# Nanobody Mutations Against a Bacterial Nucleotidyltransferase Domain

The target is a nucleotidyltransferase domain-containing protein from Bacteria, and the binder is a nanobody; residues are numbered sequentially along each chain.

Target sequence: MPGIFFPSSSPRFADPGRTVAELKTLSSALGERNALIERICLFGSYAEGNACARSDADVLVVLSRDRRPVRERLEEFLLAFADAPVPVDVLVCTRSELDEARKEGNRFMNRAASGIDLYRRV

Starting nanobody, the first incumbent: QVQLQESGGGLVQAGGSLRLSCAASERIDNFYTVGWFRQGPGKEREFAAAIGSAYDRTYYADSVKGRFTISRDNDKNTVYLQMNSLKPDDTAVYYCAASKFGTFFYYEGGESIDYWGQGTQVTVSS

The predicted pose of the binder on its target:
């Protein structure tokens, strides 16, 4: 299986809980600066407690709206997570795109959206 | 409905080269990932190469790394697979694949692939 591997800039000795806490801090700062962000969810190995030294963090960003093609959204949010303590795989969708995927039974999107909230707009 | 159309397959001698094309019926940069799988005689379908929409990030199976190059032309809505130094073991039907929401392999393998092409045959003779 091709695992998509993004090596960290330095070896990790820290526990995954510290990484999640740092991701929460970064995500909160992003949500404060960008009113279109409704949620940022952590999923995958870090959310499931299975992360190892080489694990990437998987993050879903849910926006209230965005008419740009996927590429443009991703380029923005990959840069936004560049300072994360581990490599971050970012997915970006709108609320309506998420709702449509869930209605169609998309198991991947359902699992991504059911992860740990790093940020949620009240 | 999104359609993916492969072309460029054929018969080539070992050591030769081929370039496959995958044309999409809509904007190619509206997919998270586009890439190629292949299925050789009597084998399971396996990942070969992928390109992400952001920053043209590329990914290769170990078996093709250094010999295959994936690229994208957003203006033509086309993804290319340049295959060099071909070996008989590269004989396969090559399928274009696209995922709208993520990479090809996250949970439970393969569930992020939303669209498949019909396949193009590549045959590498000894």
């Amino acid at each position: 299986m091709p695992g998509i591997f993004f090596p960290s800039s330095s070896p990790r000795f820290a526990d995954p809980g510290r990484t999640v806490a740092e991701l929460k801090t970064l995500s909160s700062a992003l949500g404060e600066r960008n009113a279109l962000i409704e949620r940022i969810c952590l999923f995958g190995s870090y959310a499931e407690g299975n992360a190892c030294a080489r694990s990437d963090a998987d993050v879903l960003v849910v926006l209230s709206r965005d008419r740009r093609p996927v590429r443009e959204r991703l380029e923005e949010f990959l840069l936004a997570f560049a300072d994360a303590p581990v490599p971050v795989d970012v997915l970006v969708c709108t609320r309506s795109e998420l709702d449509e995927a869930r209605k169609e039974g998309n198991r991947f999107m359902n699992r991504a959206a059911s992860g740990i909230d790093l940020y949620r707009r009240v | 409905q999104v359609q993916l159309q492969e072309s460029g397959g054929g018969l080539v001698q070992a050591g030769g080269s081929l370039r496959l094309s995958c044309a999409a019926s809509e904007r190619i940069d509206n997919f998270y990932t586009v890439g190629w799988f292949r299925q050789g005689p009597g084998k399971e379908r396996e990942f070969a190469a992928a390109i992400g929409s952001a920053y043209d990030r590329t990914y290769y199976a170990d078996s093709v790394k250094g010999r295959f190059t994936i690229s994208r032309d957003n203006d033509k809505n086309t993804v290319y697979l340049q295959m060099n130094s071909l070996k008989p073991d590269d004989t396969a039907v090559y399928y274009c694949a696209a995922s709208k929401f993520g990479t090809f392999f996250y949970y439970e393998g393969g569930e992020s692939i939303d669209y498949w092409g019909q396949g193009t045959q590549v045959t590498v003779s000894s």

Every structure and every change in binding described here is a computational model's prediction, not a laboratory observation.

## Round 1

What follows from asparagine in place of Ser53, in CDR2, together with glutamine in place of Tyr107, in CDR3?

The pair ranks far worse than the incumbent, which stays. In the incumbent, Ser53 sits against the target's Arg71, and Tyr107 lies on the target's Phe108 and Arg111. With both mutations, the model no longer places either residue reliably. One possible reason is size: asparagine is bulkier than serine where the loop meets Arg71. The two mutations can't be separated here.

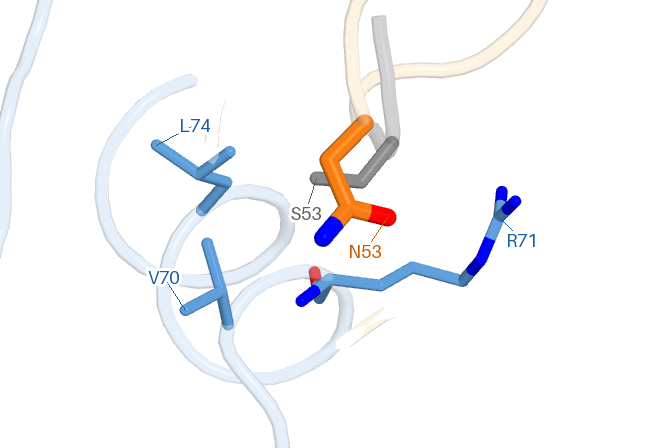
Asparagine in place of Ser53, with the old side chain in gray, the new one in orange and the target's Val70, Arg71 and Leu74 in blue. Dashes in these pictures mark polar contacts in a single prediction; only those that persist from model to model count as bonds in the text.

## Round 2

Does the nanobody gain from tyrosine in place of Ser53 and arginine in place of Gly102, in CDR3?

The predicted effect is strongly negative, and the incumbent is kept. Ser53 again starts against the target's Arg71, while Gly102 only grazes the target's Leu91 and Phe108. Neither new side chain settles into a trustworthy position. Both are much larger than what they replace, so crowding is a plausible cause, though the contacts don't show which one matters more.

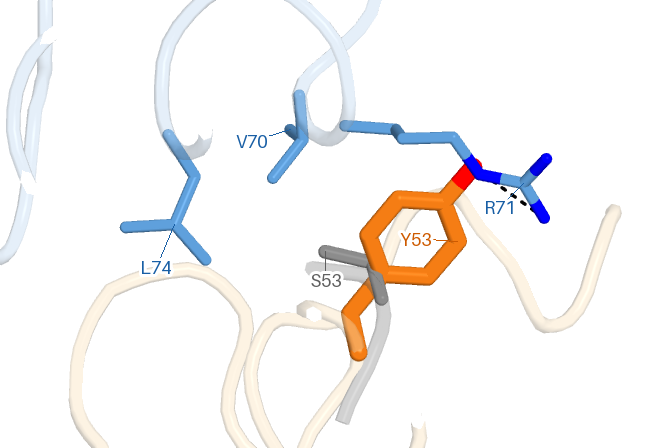
Tyrosine in place of Ser53, near the target's Val70, Arg71 and Leu74.

## Round 3

How does the design respond to tryptophan in place of Phe31, in CDR1, and leucine in place of Tyr106, in CDR3?

It underperforms the incumbent in silico by a wide margin, so neither mutation is carried forward. Phe31 has only a light touch on the target's Val70, whereas Tyr106 lies against two aromatic residues of the target, Phe43 and Phe108. The predicted binding arrangement becomes unreliable at both positions. Leucine is greasy but has no aromatic ring, which may suit those two phenylalanines less well.

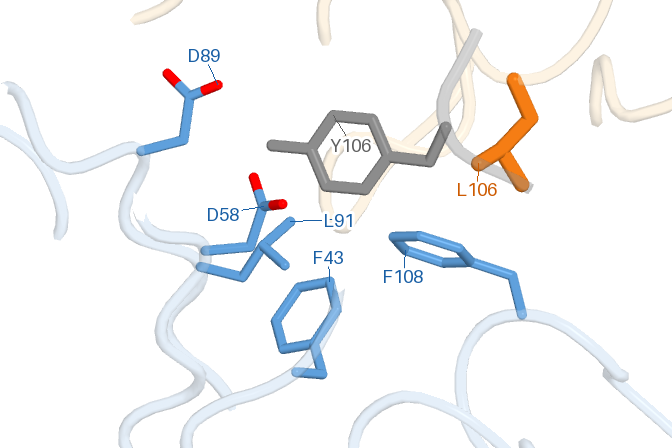
Leucine in place of Tyr106, laid onto the earlier design's pose, with the target's Phe43, Asp58, Asp89, Leu91 and Phe108.

## Round 4

What changes with histidine in place of Tyr107 and serine in place of Asp114, both in CDR3?

Very little: the variant ranks level with the incumbent, which remains in place. Histidine keeps the contact with the target's Phe108 but loses the one with Arg111. Asp114 only skims the target's Asn106, and serine has no lasting contact at all. The likely reading is that these lost contacts contribute little to the predicted binding.

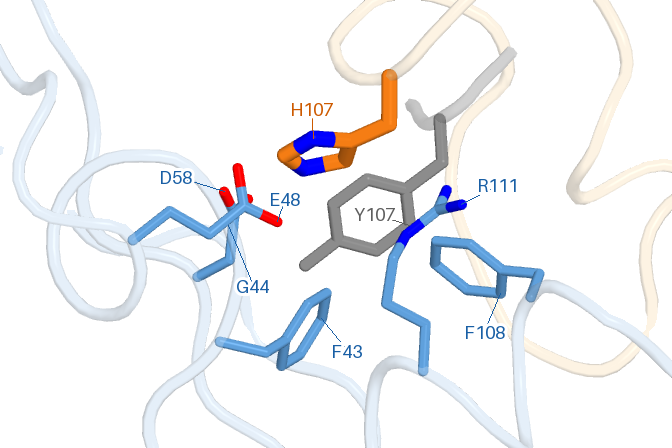
Histidine in place of Tyr107, with the target's Phe43, Gly44, Glu48, Asp58, Phe108 and Arg111.

## Round 5

What do tyrosine in place of Phe101 and arginine in place of Phe105, both in CDR3, do to the ranking?

They bring a large predicted gain, and the double mutant becomes the new incumbent. Phe101 lies on the target's Ala101, Phe108 and Met109; Tyr101 keeps the last two and exchanges Ala101 for Leu91. Phe105 has no steady partner, but Arg105 forms a salt bridge with the target's Asp58. That pairing of opposite charges probably helps, although the gain belongs to the two mutations jointly.

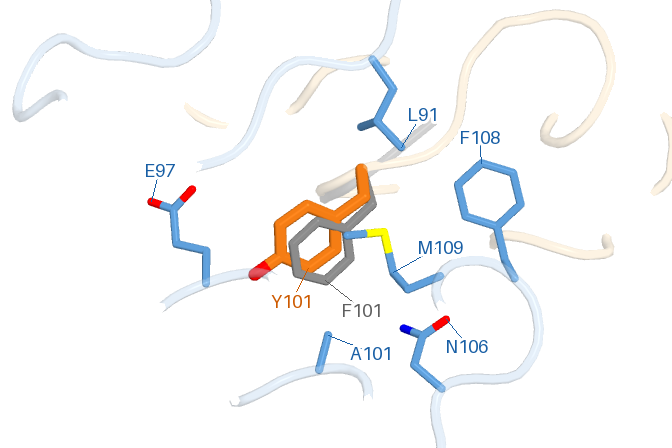
Tyrosine in place of Phe101, with the target's Leu91, Glu97, Ala101, Asn106, Phe108 and Met109.

## Round 6

Can the new incumbent accept phenylalanine in place of Asp29, in CDR1, and threonine in place of Arg57, in CDR2?

The variant ranks far worse, and both original residues stay. Asp29 makes a salt bridge with the target's Arg71, shares backbone hydrogen bonds with Val70 and Arg71, and rests against Pro69. Arg57 now reaches the target's Leu78 and forms a salt bridge with Asp89. Both mutations remove a charge that faces its opposite, a likely reason why the model loses a dependable placement for each.

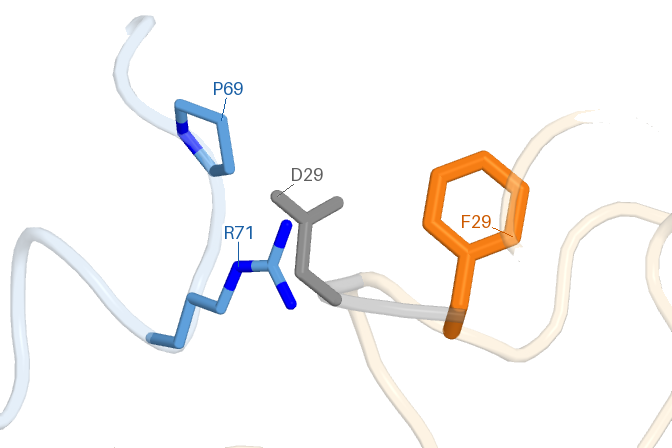
Phenylalanine in place of Asp29, with the target's Pro69 and Arg71.

## Round 7

What is the result of asparagine in place of Arg57 and asparagine in place of Tyr101?

A large predicted loss, and the incumbent holds. Asn57 gives up Leu78 and the salt bridge with Asp89, touching the target's Ile4 instead. Asn101 retains Met109 but drops Leu91 and Phe108. A short polar side chain probably covers this greasy patch less well than tyrosine does, while the lost charge at position 57 may add to the damage.

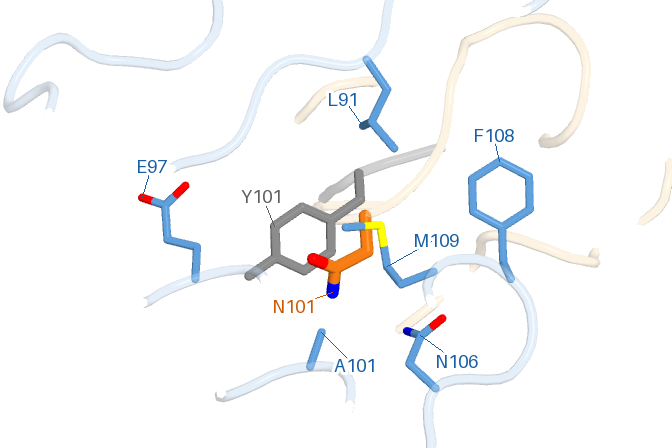
Asparagine in place of Tyr101, with the target's Leu91, Glu97, Ala101, Asn106, Phe108 and Met109.

## Round 8

How do threonine in place of Asn30, in CDR1, and histidine in place of Tyr101 fare together?

They underperform the incumbent in silico, again by a lot, and are dropped. His101 still meets Phe108 and Met109 and adds a hydrogen bond to the target's Asn106, but it loses Leu91. Thr30 has only a slight contact with Val70, much as Asn30 did with Pro69 and Val70. Nearby, Asp29 loses its salt bridge and its backbone hydrogen bond with Arg71, which may account for much of the loss; which mutation causes that is unclear.

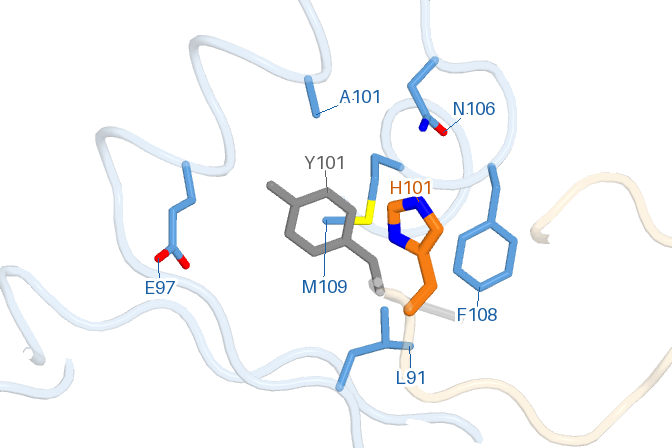
Histidine in place of Tyr101, with the target's Leu91, Glu97, Ala101, Asn106, Phe108 and Met109.

## Round 9

Is there any benefit in histidine in place of Tyr55, in CDR2, and threonine in place of Asp114?

No, the variant ranks worse, and the incumbent continues. Tyr55 hydrogen-bonds through its side chain to the backbone of the target's Glu75 and lies over Glu75 and Leu78; His55 holds none of this steadily. Thr114 also loses the faint contact with Asn106. Elsewhere, Ser53 leaves Arg71, and the binder's Arg72 comes close to that same positively charged residue. Histidine's smaller ring may simply cover less of the surface.

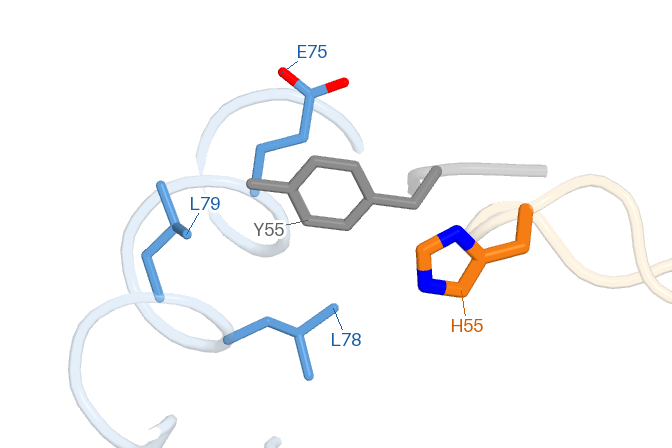
Histidine in place of Tyr55, with the target's Glu75, Leu78 and Leu79.

## Round 10

What happens with tyrosine in place of Arg105 and isoleucine in place of Tyr106?

The predicted effect is strongly negative, so the incumbent is unchanged. Tyr105 hydrogen-bonds to Asp58 and touches Phe108, but it cannot replace arginine's positive charge. Ile106 loses Tyr106's contacts with Phe43, Asp58 and Phe108, and the whole binding pose shifts. Losing a charge and an aromatic ring side by side is the likely trouble, with the shares unknown.

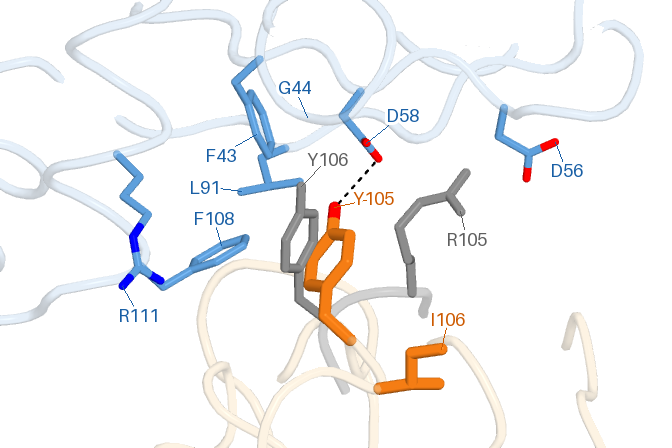
Tyrosine in place of Arg105 and isoleucine in place of Tyr106, with the target's Phe43, Gly44, Asp56, Asp58, Leu91, Phe108 and Arg111.

## Round 11

Will valine in place of Phe31 and methionine in place of Tyr101 serve as well as the aromatic originals?

The pair ranks far worse, and the incumbent survives. Phe31 makes only marginal contact with Val70, while Tyr101 covers Leu91, Phe108 and Met109. The model finds no convincing placement for either replacement. Methionine is hydrophobic, so greasiness alone may not be enough at position 101; an aromatic ring seems to matter.

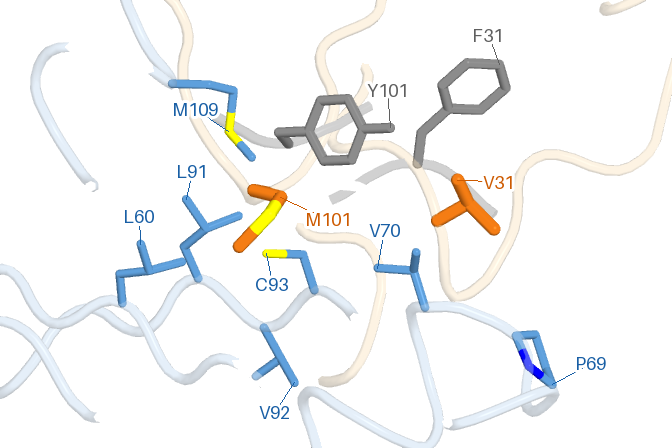
Methionine in place of Tyr101 and valine in place of Phe31, laid onto the earlier design's pose, with the target's Leu60, Pro69, Val70, Leu91, Val92, Cys93 and Met109.

## Round 12

What comes of valine in place of Tyr101 and tyrosine in place of Arg105?

Another large predicted loss, with nothing carried forward. The incumbent's Tyr101 contacts and its Arg105 salt bridge with Asp58 both lack a reliable counterpart in the variant. Valine is small and has no ring, and tyrosine carries no positive charge, so both changes plausibly weaken the fit.

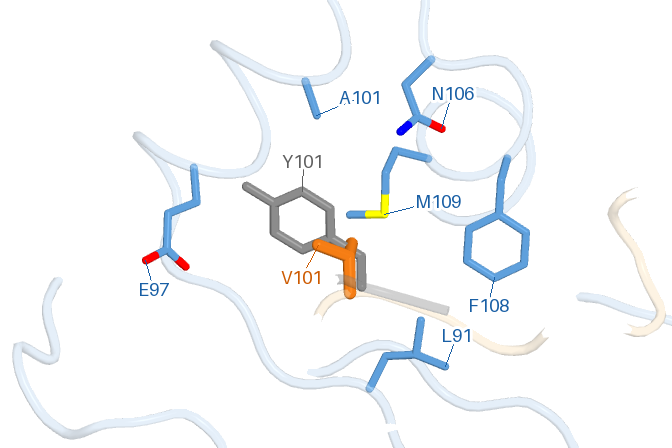
Valine in place of Tyr101, with the target's Leu91, Glu97, Ala101, Asn106, Phe108 and Met109.

## Round 13

How does the incumbent compare with a variant carrying valine in place of Tyr55 and leucine in place of Phe104, in CDR3?

The variant ranks worse, and the incumbent remains. Val55 cannot make the side-chain hydrogen bond to Glu75's backbone, and it loses Leu78 as well. Position 104 has no steady target contact before or after. Ala54 moves onto Arg71 as Ser53 leaves it. The loss of tyrosine's size and polar group is the likelier cause, but Leu104 isn't cleared.

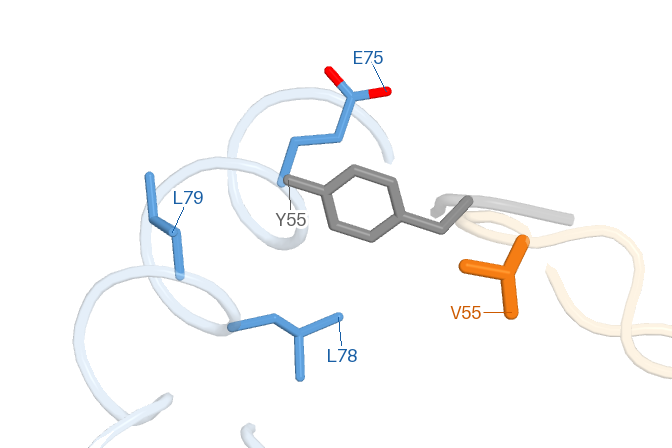
Valine in place of Tyr55, with the target's Glu75, Leu78 and Leu79.

## Round 14

What do glycine in place of Asn30 and phenylalanine in place of Tyr32, both in CDR1, change?

They produce a large predicted loss and are set aside. Phe32 keeps tyrosine's contacts with Val70, Leu74, Leu91 and Val92 but loses the hydrogen bond to Val92's backbone. Meanwhile Asp29 loses its backbone hydrogen bonds with Val70 and Arg71. Glycine is unusually flexible, which may loosen Asp29's stretch of the loop, though the pairing leaves this unproven.

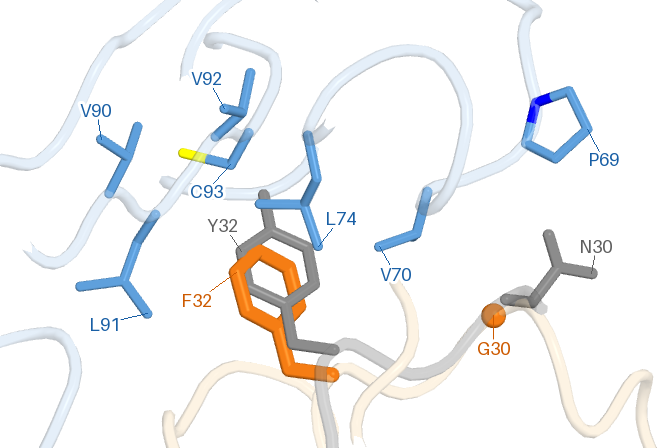
Phenylalanine in place of Tyr32 and glycine in place of Asn30, with the target's Pro69, Val70, Leu74, Val90, Leu91, Val92 and Cys93.

## Round 15

Where does the design rank with alanine in place of Tyr32 and arginine in place of Phe104?

Far better than before: the double mutant outperforms the incumbent in silico and replaces it. The contacts don't readily explain this. Ala32 gives up most of tyrosine's contacts and only brushes Val70 and Leu74, while Arg104 lightly meets the target's Asp89. Tyr101 gains contact with Glu97, but Thr103 leaves Asp89 and the binder's Arg72 nears Arg71. Arg104's positive charge near Asp89 may help; the credit remains shared.

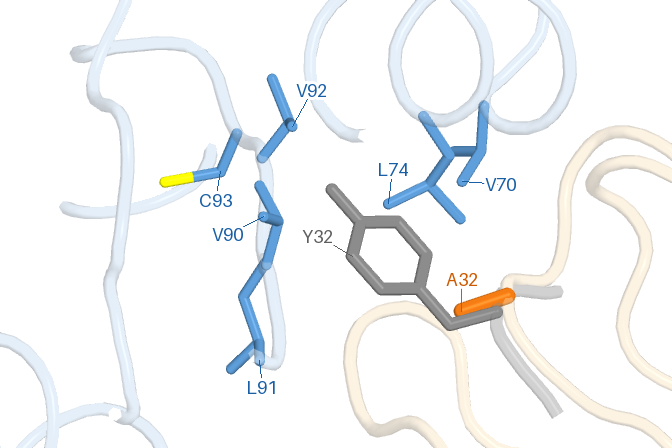
Alanine in place of Tyr32, with the target's Val70, Leu74, Val90, Leu91, Val92 and Cys93.

## Round 16

What is the effect of leucine in place of Tyr55 and glutamate in place of Tyr101 on this newest incumbent?

The variant ranks far worse, and the incumbent stands. Leu55 keeps Leu78 but loses the hydrogen bonds with Glu75. Glu101 gains a hydrogen bond to Asn106 and touches Leu91, Phe108 and Met109, yet gives up Cys93 and Glu97. Tyr106 also loses its contacts with Asp58. A negative charge probably suits a greasy patch bordered by the target's Glu97 poorly, but Leu55 may share the blame.

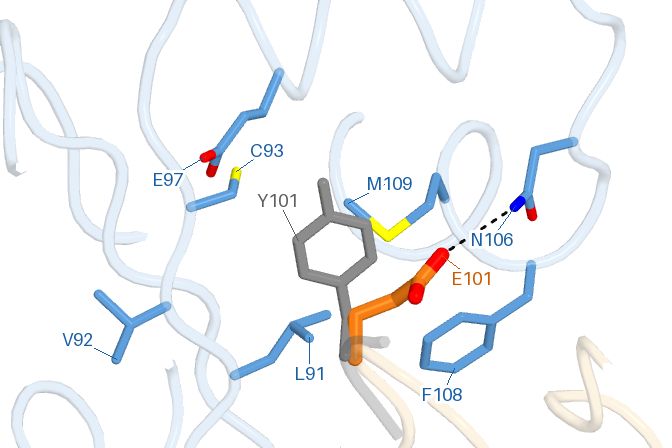
Glutamate in place of Tyr101, with the target's Leu91, Val92, Cys93, Glu97, Asn106, Phe108 and Met109.

## The Best Design

The overall best is the incumbent from round 15, which carries Ala32, Tyr101, Arg104 and Arg105 and is predicted to rank far better than the starting nanobody.

Best design: QVQLQESGGGLVQAGGSLRLSCAASERIDNFATVGWFRQGPGKEREFAAAIGSAYDRTYYADSVKGRFTISRDNDKNTVYLQMNSLKPDDTAVYYCAASKYGTRRYYEGGESIDYWGQGTQVTVSS

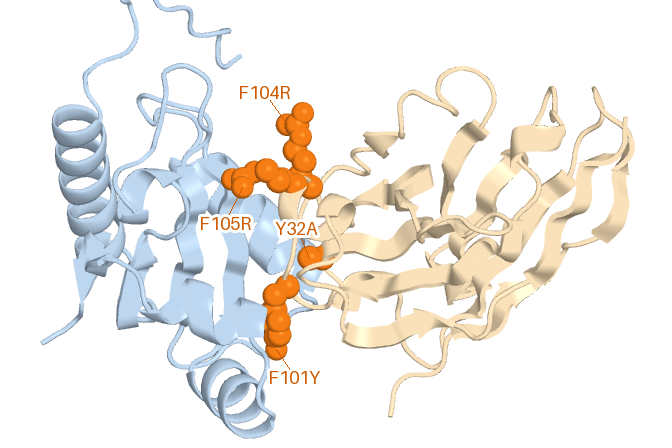
The whole final complex, with the target in pale blue, the binder in pale orange and the side chains that differ from the start as orange spheres.

## What This Target Wants from a Binder

The predictions favor matching charges at the edges and aromatic rings over the greasy centre. Since every round changes two residues, each lesson is a tendency rather than a proof.

In CDR1, the modelled interface favors keeping Asp29, a negative residue facing the target's Arg71, and leaving its neighbor Asn30 alone. Position 32 is less clear: phenylalanine appears in a losing pair and alanine in a winning one, so tyrosine's broad contact there seems dispensable.

In CDR2, a small serine at 53 looks safer than asparagine or tyrosine. Tyrosine at 55 suits Glu75 and Leu78 better than histidine, valine or leucine seems to, and a positive residue at 57 can pair with Asp89.

In CDR3, position 101 favors tyrosine; asparagine, histidine, methionine, valine and glutamate all sit in pairs that rank far worse. Position 105 favors arginine, opposite Asp58, and position 106 favors an aromatic residue beside Phe43 and Phe108. Arginine at 104 is promising but unproven alone. Position 107 tolerates histidine, at least alongside serine at 114.

The things to avoid are removing the charges that face Arg71, Asp58 or Asp89, trading the central tyrosines for smaller or non-aromatic side chains, and adding bulk at position 53.